# Designing a minibinder for an FmdE domain protein

The target is a formylmethanofuran dehydrogenase subunit E (FmdE) domain-containing protein from Thermodesulfatator, possibly just one domain of it. The binding site consists mostly of strands and loops, including the C-terminal tail.

Target sequence: MLLVDLELKVIAEKHGHLCPYLALGWRVGLFFKNFLLKKEFTSFENFFVLAYAHSCALSALELMNFKISCENIGEHVYVLQTITGDALSMIAVNAEIIIPPRELEELTWKIKSDTALYYEKAHYSYLFDNWIVDILNASEEELFVFPHERV

Starting binder, 63 residues: MIIDLGDRRYRAYPLPRRRSPDGEEYVPVLVTVEPSGRRVLIQLRADDADPAEIERVVREALQ

This is the structural model for those sequences.
Amino acid sequence: MLLVDLELKVIAEKHGHLCPYLALGWRVGLFFKNFLLKKEFTSFENFFVLAYAHSCALSALELMNFKISCENIGEHVYVLQTITGDALSMIAVNAEIIIPPRELEELTWKIKSDTALYYEKAHYSYLFDNWIVDILNASEEELFVFPHERV
Amino acid sequence: MIIDLGDRRYRAYPLPRRRSPDGEEYVPVLVTVEPSGRRVLIQLRADDADPAEIERVVREALQ
Repeated sequence: MLLVDLELKVIAEKHGHLCPYLALGWRVGLFFKNFLLKKEFTSFENFFVLAYAHSCALSALELMNFKISCENIGEHVYVLQTITGDALSMIAVNAEIIIPPRELEELTWKIKSDTALYYEKAHYSYLFDNWIVDILNASEEELFVFPHERV
Repeated sequence: MIIDLGDRRYRAYPLPRRRSPDGEEYVPVLVTVEPSGRRVLIQLRADDADPAEIERVVREALQ
């Protein structure tokens, strides 16, 4: 029973569930929407988000009305592009926040192998929700890695 | 590409070339510092994106 922003709740309902990568995609989309608003763009139809990883984050971005392309190399890097392919903004996601906690991975294995005890399943749900909360509450500086300026 | 400084290691992964709005092409380089896992994203002009220059820029950015 997570308390989340109404927009994310609607996105999660349309997607079918709330997960850490859906929350991540929503945070990425908010960053790019704010970037475009600061630049006084009036339409998102002329902009794409290029993702370098397949995940539920793409579903969140699509539900936020971005056009999406994916060149999957397994890295959580997102590029805001014009329709001509010009890169306007680029962010990477901090690995420390996006890597599943080790205990969660262990519990996932037990659940998949049908060896998890009742309290282990409950603990899994707790850790899963905390991971979502960590992504939602992270500052942009904690969540994202921004490009260094060119020298 | 692996850059070993004895007490730490950098893994640098160049991403596909991208064009900025001014028409200039660049190569973004995603750098992971080991063992900490800290990440840095560096932008190099495409003309400067050879292995020696990547190593030099990474060393400067992470010093």

All structures and binding outcomes here come from computation, not from measurement. Each variant is compared with the incumbent, the best design so far.

## 1. I42→F

Q: Binder I42, in strand 5, has no consistent target contact. What does I42→F do?

A: The mutation is predicted to be tolerated. The ring rests against target H148, but computed binding stays level and I42 remains.

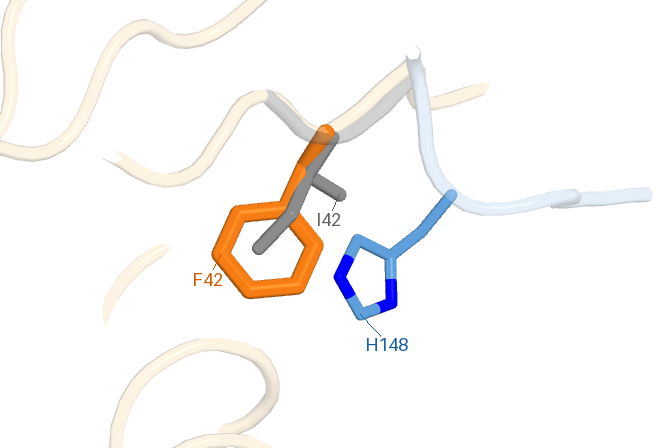
I42→F beside target H148, with the old side chain gray, the new one orange and target residues blue. Each close-up shows one of several predicted models, with close polar atoms joined by dashes; the discussion ignores those that don't recur across predictions.

## 2. R39→Q

Q: Binder R39, in strand 5, forms a salt bridge with target E75 and leans on A95. How does R39→Q fare?

A: Computed binding goes down, so R39 stays. The variant has no reliable modelled pose. Neutral glutamine cannot make the salt bridge, which probably explains the drop.

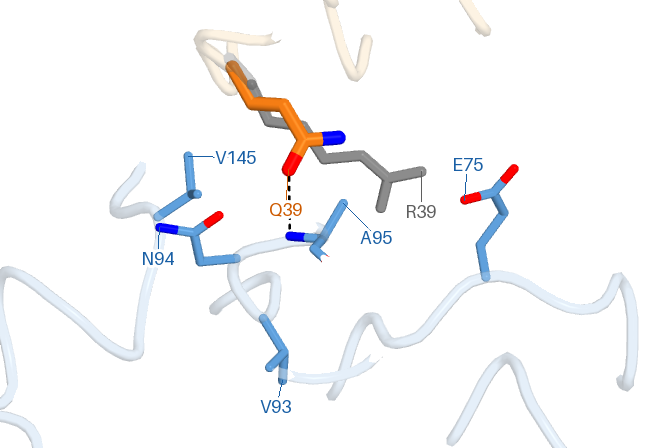
R39→Q with target E75, V93, N94, A95 and V145.

## 3. V40→A

Q: Binder V40, in strand 5, lies against target H148. What follows from V40→A?

A: The mutation is predicted to be advantageous and joins the incumbent. Alanine only grazes target V145 and H148, but binder Y26 now meets target R150, and binder L41 meets target I91. Less bulk may let the strand settle against the tail.

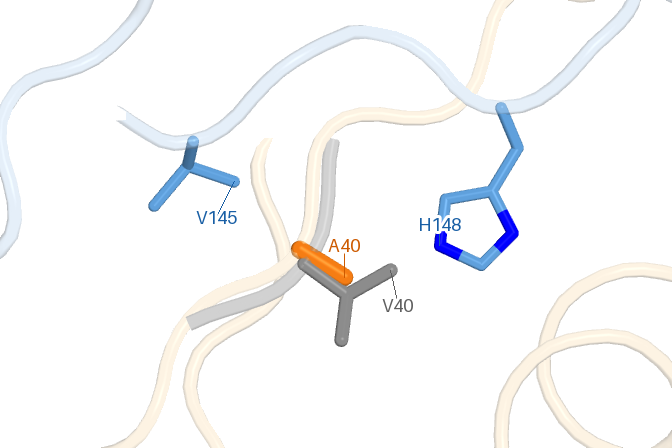
V40→A with target V145 and H148.

## 4. R17→V

Q: Binder R17 sits in a loop without lasting target contact. Does R17→V matter?

A: Computed binding goes up, and V17 is carried forward. Valine makes no lasting contact either, so the contacts leave this gain unexplained.

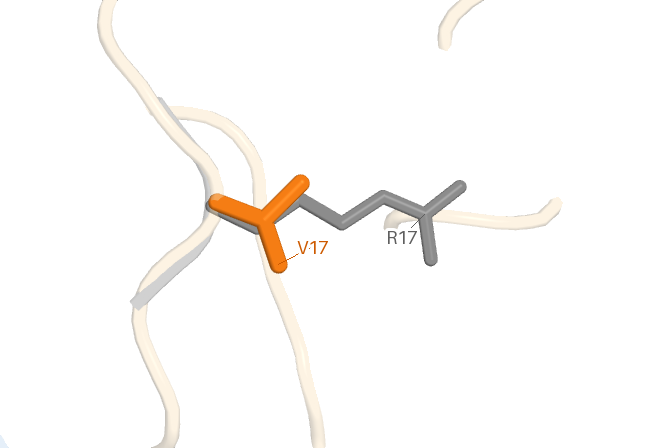
R17→V, with no target residue near enough to draw.

## 5. R19→I

Q: Binder R19, in strand 3, hydrogen-bonds to the backbone of target T84, forms a salt bridge with D86 and pairs backbone to backbone with A87. What about R19→I?

A: Computed binding goes down sharply, and R19 stays. No dependable pose emerges. Isoleucine has neither charge nor side-chain hydrogen-bond donors, and this target loop probably needs them.

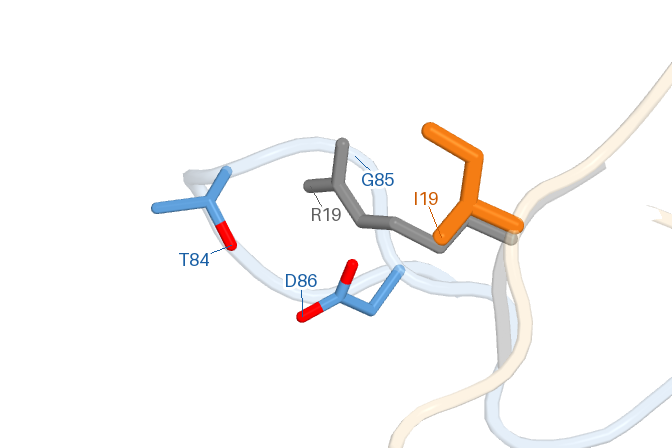
R19→I with target T84, G85 and D86.

## 6. L41→K

Q: Binder L41, in strand 5, contacts target M90, I91 and P147 and makes a backbone hydrogen bond with H148. What is expected of L41→K?

A: It is predicted to be severely damaging, so L41 is retained. The variant's placement is uncertain. Burying a charge against this nonpolar patch is likely costly.

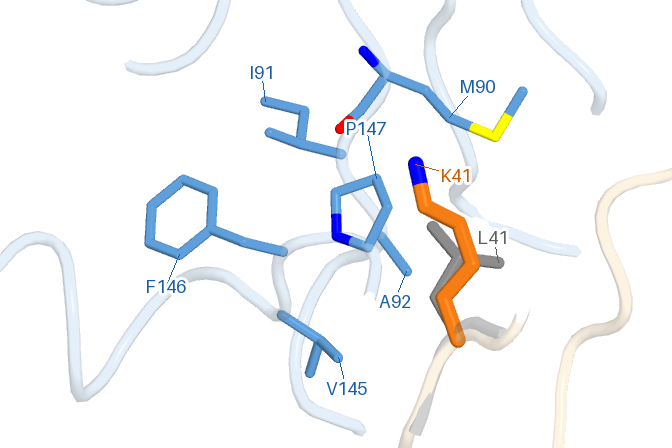
L41→K laid onto the earlier design's pose, with target M90, I91, A92, V145, F146 and P147.

## 7. L44→F

Q: Binder L44, in strand 5, just brushes target R150. Where does L44→F lead?

A: Computed binding goes down, and the incumbent stands. Yet the ring packs against target R150, binder E53 gains packing and a salt bridge with that arginine, and binder Q43 gains a backbone hydrogen bond with target H148. These additions do not explain the decline.

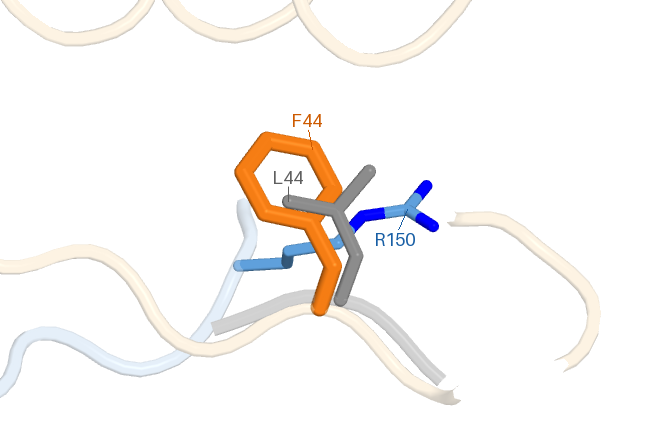
L44→F with target R150.

## 8. Y13→R

Q: Binder Y13, in strand 2, rests on target I73 and E75. How does Y13→R compare?

A: This mutation is predicted to be advantageous and is kept. Arginine preserves both contacts while adding a hydrogen bond to the I73 backbone and a salt bridge with E75. Binder R11 also pairs with E75. A long, positive side chain appears to suit a loop offering both nonpolar surface and an acid.

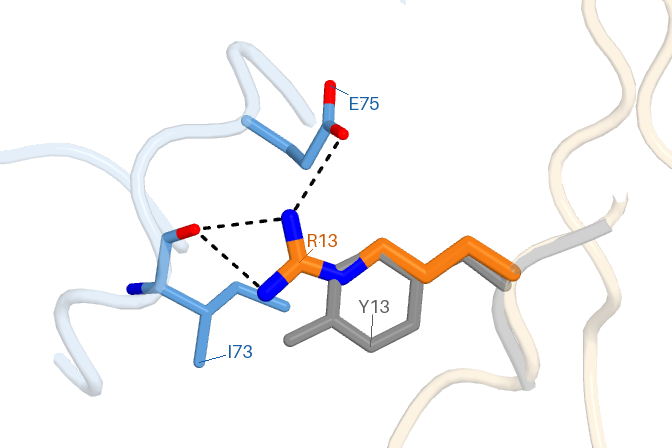
Y13→R with target I73 and E75.

## 9. S20→A

Q: Binder S20, in strand 3, lightly touches target D86, A87 and R150. What does S20→A change?

A: Computed binding holds steady, and S20 stays. Alanine skims the same residues, suggesting that the hydroxyl contributes little.

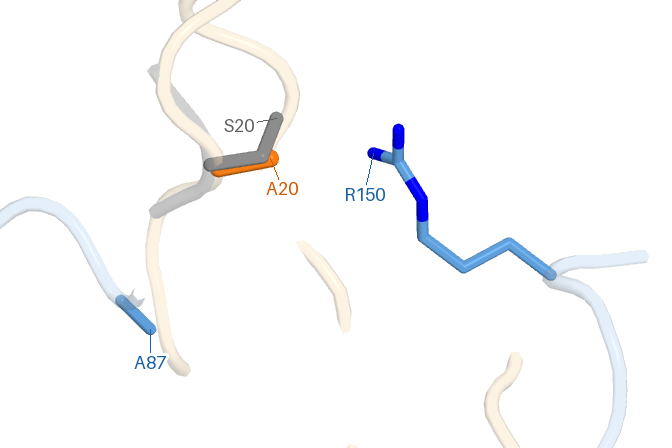
S20→A with target A87 and R150.

## 10. R19→Y

Q: Binder R19 still bonds to target T84, D86 and A87. What happens with R19→Y?

A: The mutation is predicted to be highly damaging and is discarded. Again, no trustworthy pose is found. Tyrosine can donate a hydrogen bond but, like isoleucine, is uncharged, so arginine's charge and reach probably matter.

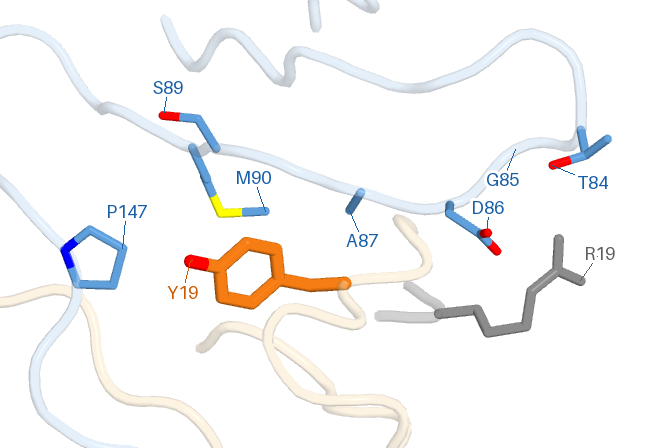
R19→Y laid onto the earlier design's pose, with nearby target residues including T84, G85, D86 and A87.

## 11. L44→R

Q: In the present incumbent, binder L44 grazes target V151. What does L44→R bring?

A: Computed binding goes down, leaving L44 in place. Arginine hardly reaches target R150, while binder A61 gains contact with target H148. Charge repulsion would not explain the phenylalanine result; leucine may instead fit the binder's own fold better than either replacement.

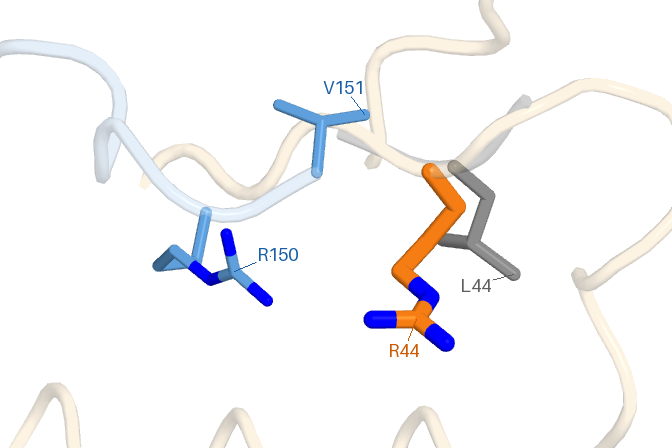
L44→R with target R150 and V151.

## 12. P21→E

Q: Binder P21, in a loop, makes glancing contact with target D86, A87 and L88. How does P21→E do?

A: It is predicted to be tolerated, without displacing the incumbent. Glutamate forms a salt bridge with target K39 and lies against L88. Nearby target D86, also negative, may offset the benefit.

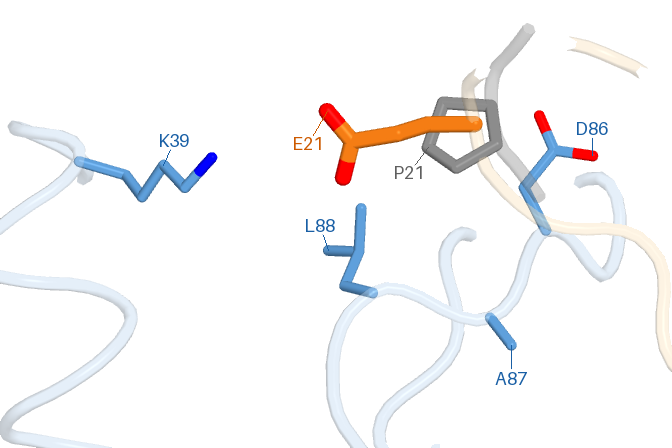
P21→E with target K39, D86, A87 and L88.

## 13. Q43→V

Q: Binder Q43, in strand 5, lies against target P147 and R150. What is the effect of Q43→V?

A: The prediction is that it is damaging, so Q43 remains. Valine only brushes target P147, H148 and R150, and binder R11 loses its salt bridge with target E75. Valine is probably too short to engage the tail well.

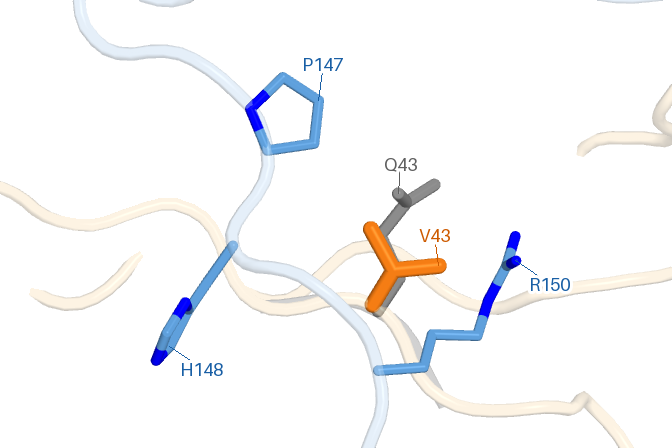
Q43→V with target P147, H148 and R150.

## 14. R18→L

Q: Binder R18, in strand 3, initially bonded to target Y52 and E71 but now just rests on L50. What results from R18→L?

A: Computed binding goes up, and L18 enters the incumbent. Leucine nestles against target V79 and A87, a nonpolar surface that likely suits it better than a charged side chain. The R11 salt bridge to target E75 disappears here too, so it seems dispensable.

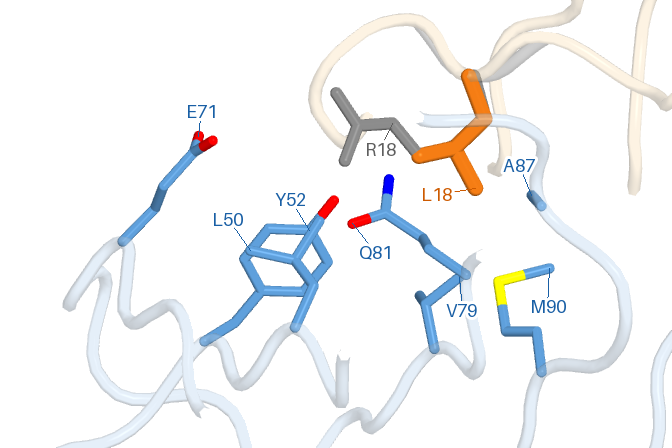
R18→L with surrounding target residues including L50, Y52, E71, V79 and A87.

## 15. S20→A

Q: Binder S20 now hydrogen-bonds to target R150. What does S20→A do in this setting?

A: Computed binding is essentially unchanged, and serine stays. Alanine loses the bond and only skims target D86, A87 and R150. That bond is evidently worth little, perhaps because water can replace it.

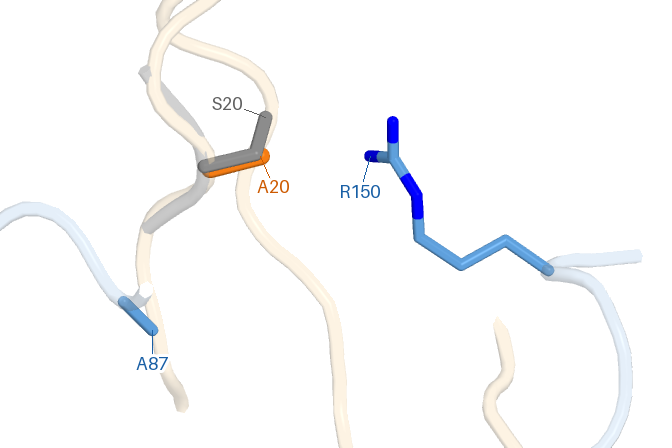
S20→A with target A87 and R150.

## 16. Y26→F

Q: Binder Y26, in strand 4, leans on target R150. How does Y26→F turn out?

A: The mutation is predicted to be tolerated, with no gain, so Y26 remains. Phenylalanine contacts target R150 and A87, suggesting that the ring supplies the packing without needing a hydroxyl.

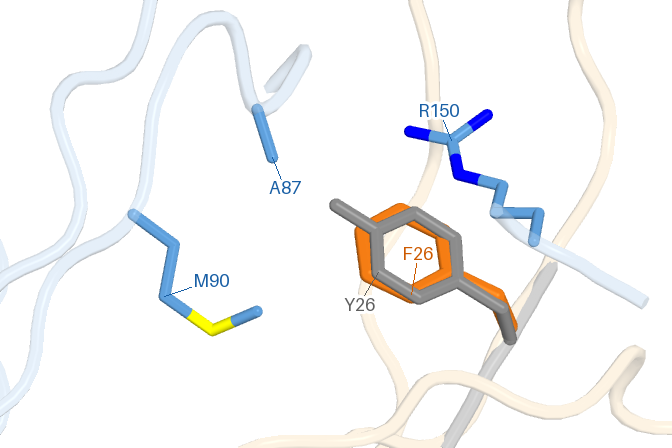
Y26→F with target A87, M90 and R150.

## The resulting design

The best design carries Y13→R, R17→V, R18→L and V40→A. Its computed binding is far above that of the starting binder, and its interface is predicted with confidence.

Final sequence: MIIDLGDRRYRARPLPVLRSPDGEEYVPVLVTVEPSGRRALIQLRADDADPAEIERVVREALQ

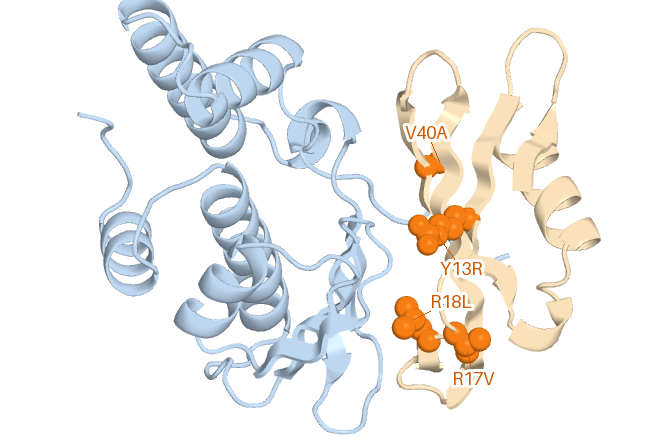
The final complex, with the target pale blue, the binder pale orange and side chains that differ from the start as orange spheres.

## What this target wants

The predictions favor positive side chains facing the target's acidic loop residues: binder R19 at D86, and binder R13 and R39 at E75. They favor nonpolar side chains on its hydrophobic surfaces: binder L18 at V79 and A87, and binder L41 at M90 and P147. Binder L15, P16, P28 and L30 also pack against the target, but were never varied.

Along the target's tail, the modelled binder makes backbone hydrogen bonds through L41 and Q43. The predictions prefer a small side chain at binder position 40, a long polar one at 43 and leucine at 44. Valine at 17 is favored for unclear reasons, while positions 20, 21, 26 and 42 accept the replacements tried.

Above all, the predictions argue against removing the charge at binder position 19 or introducing one at 41. They also disfavor neutralizing R39, shortening Q43 and enlarging L44. Extra contacts alone do not ensure better computed binding.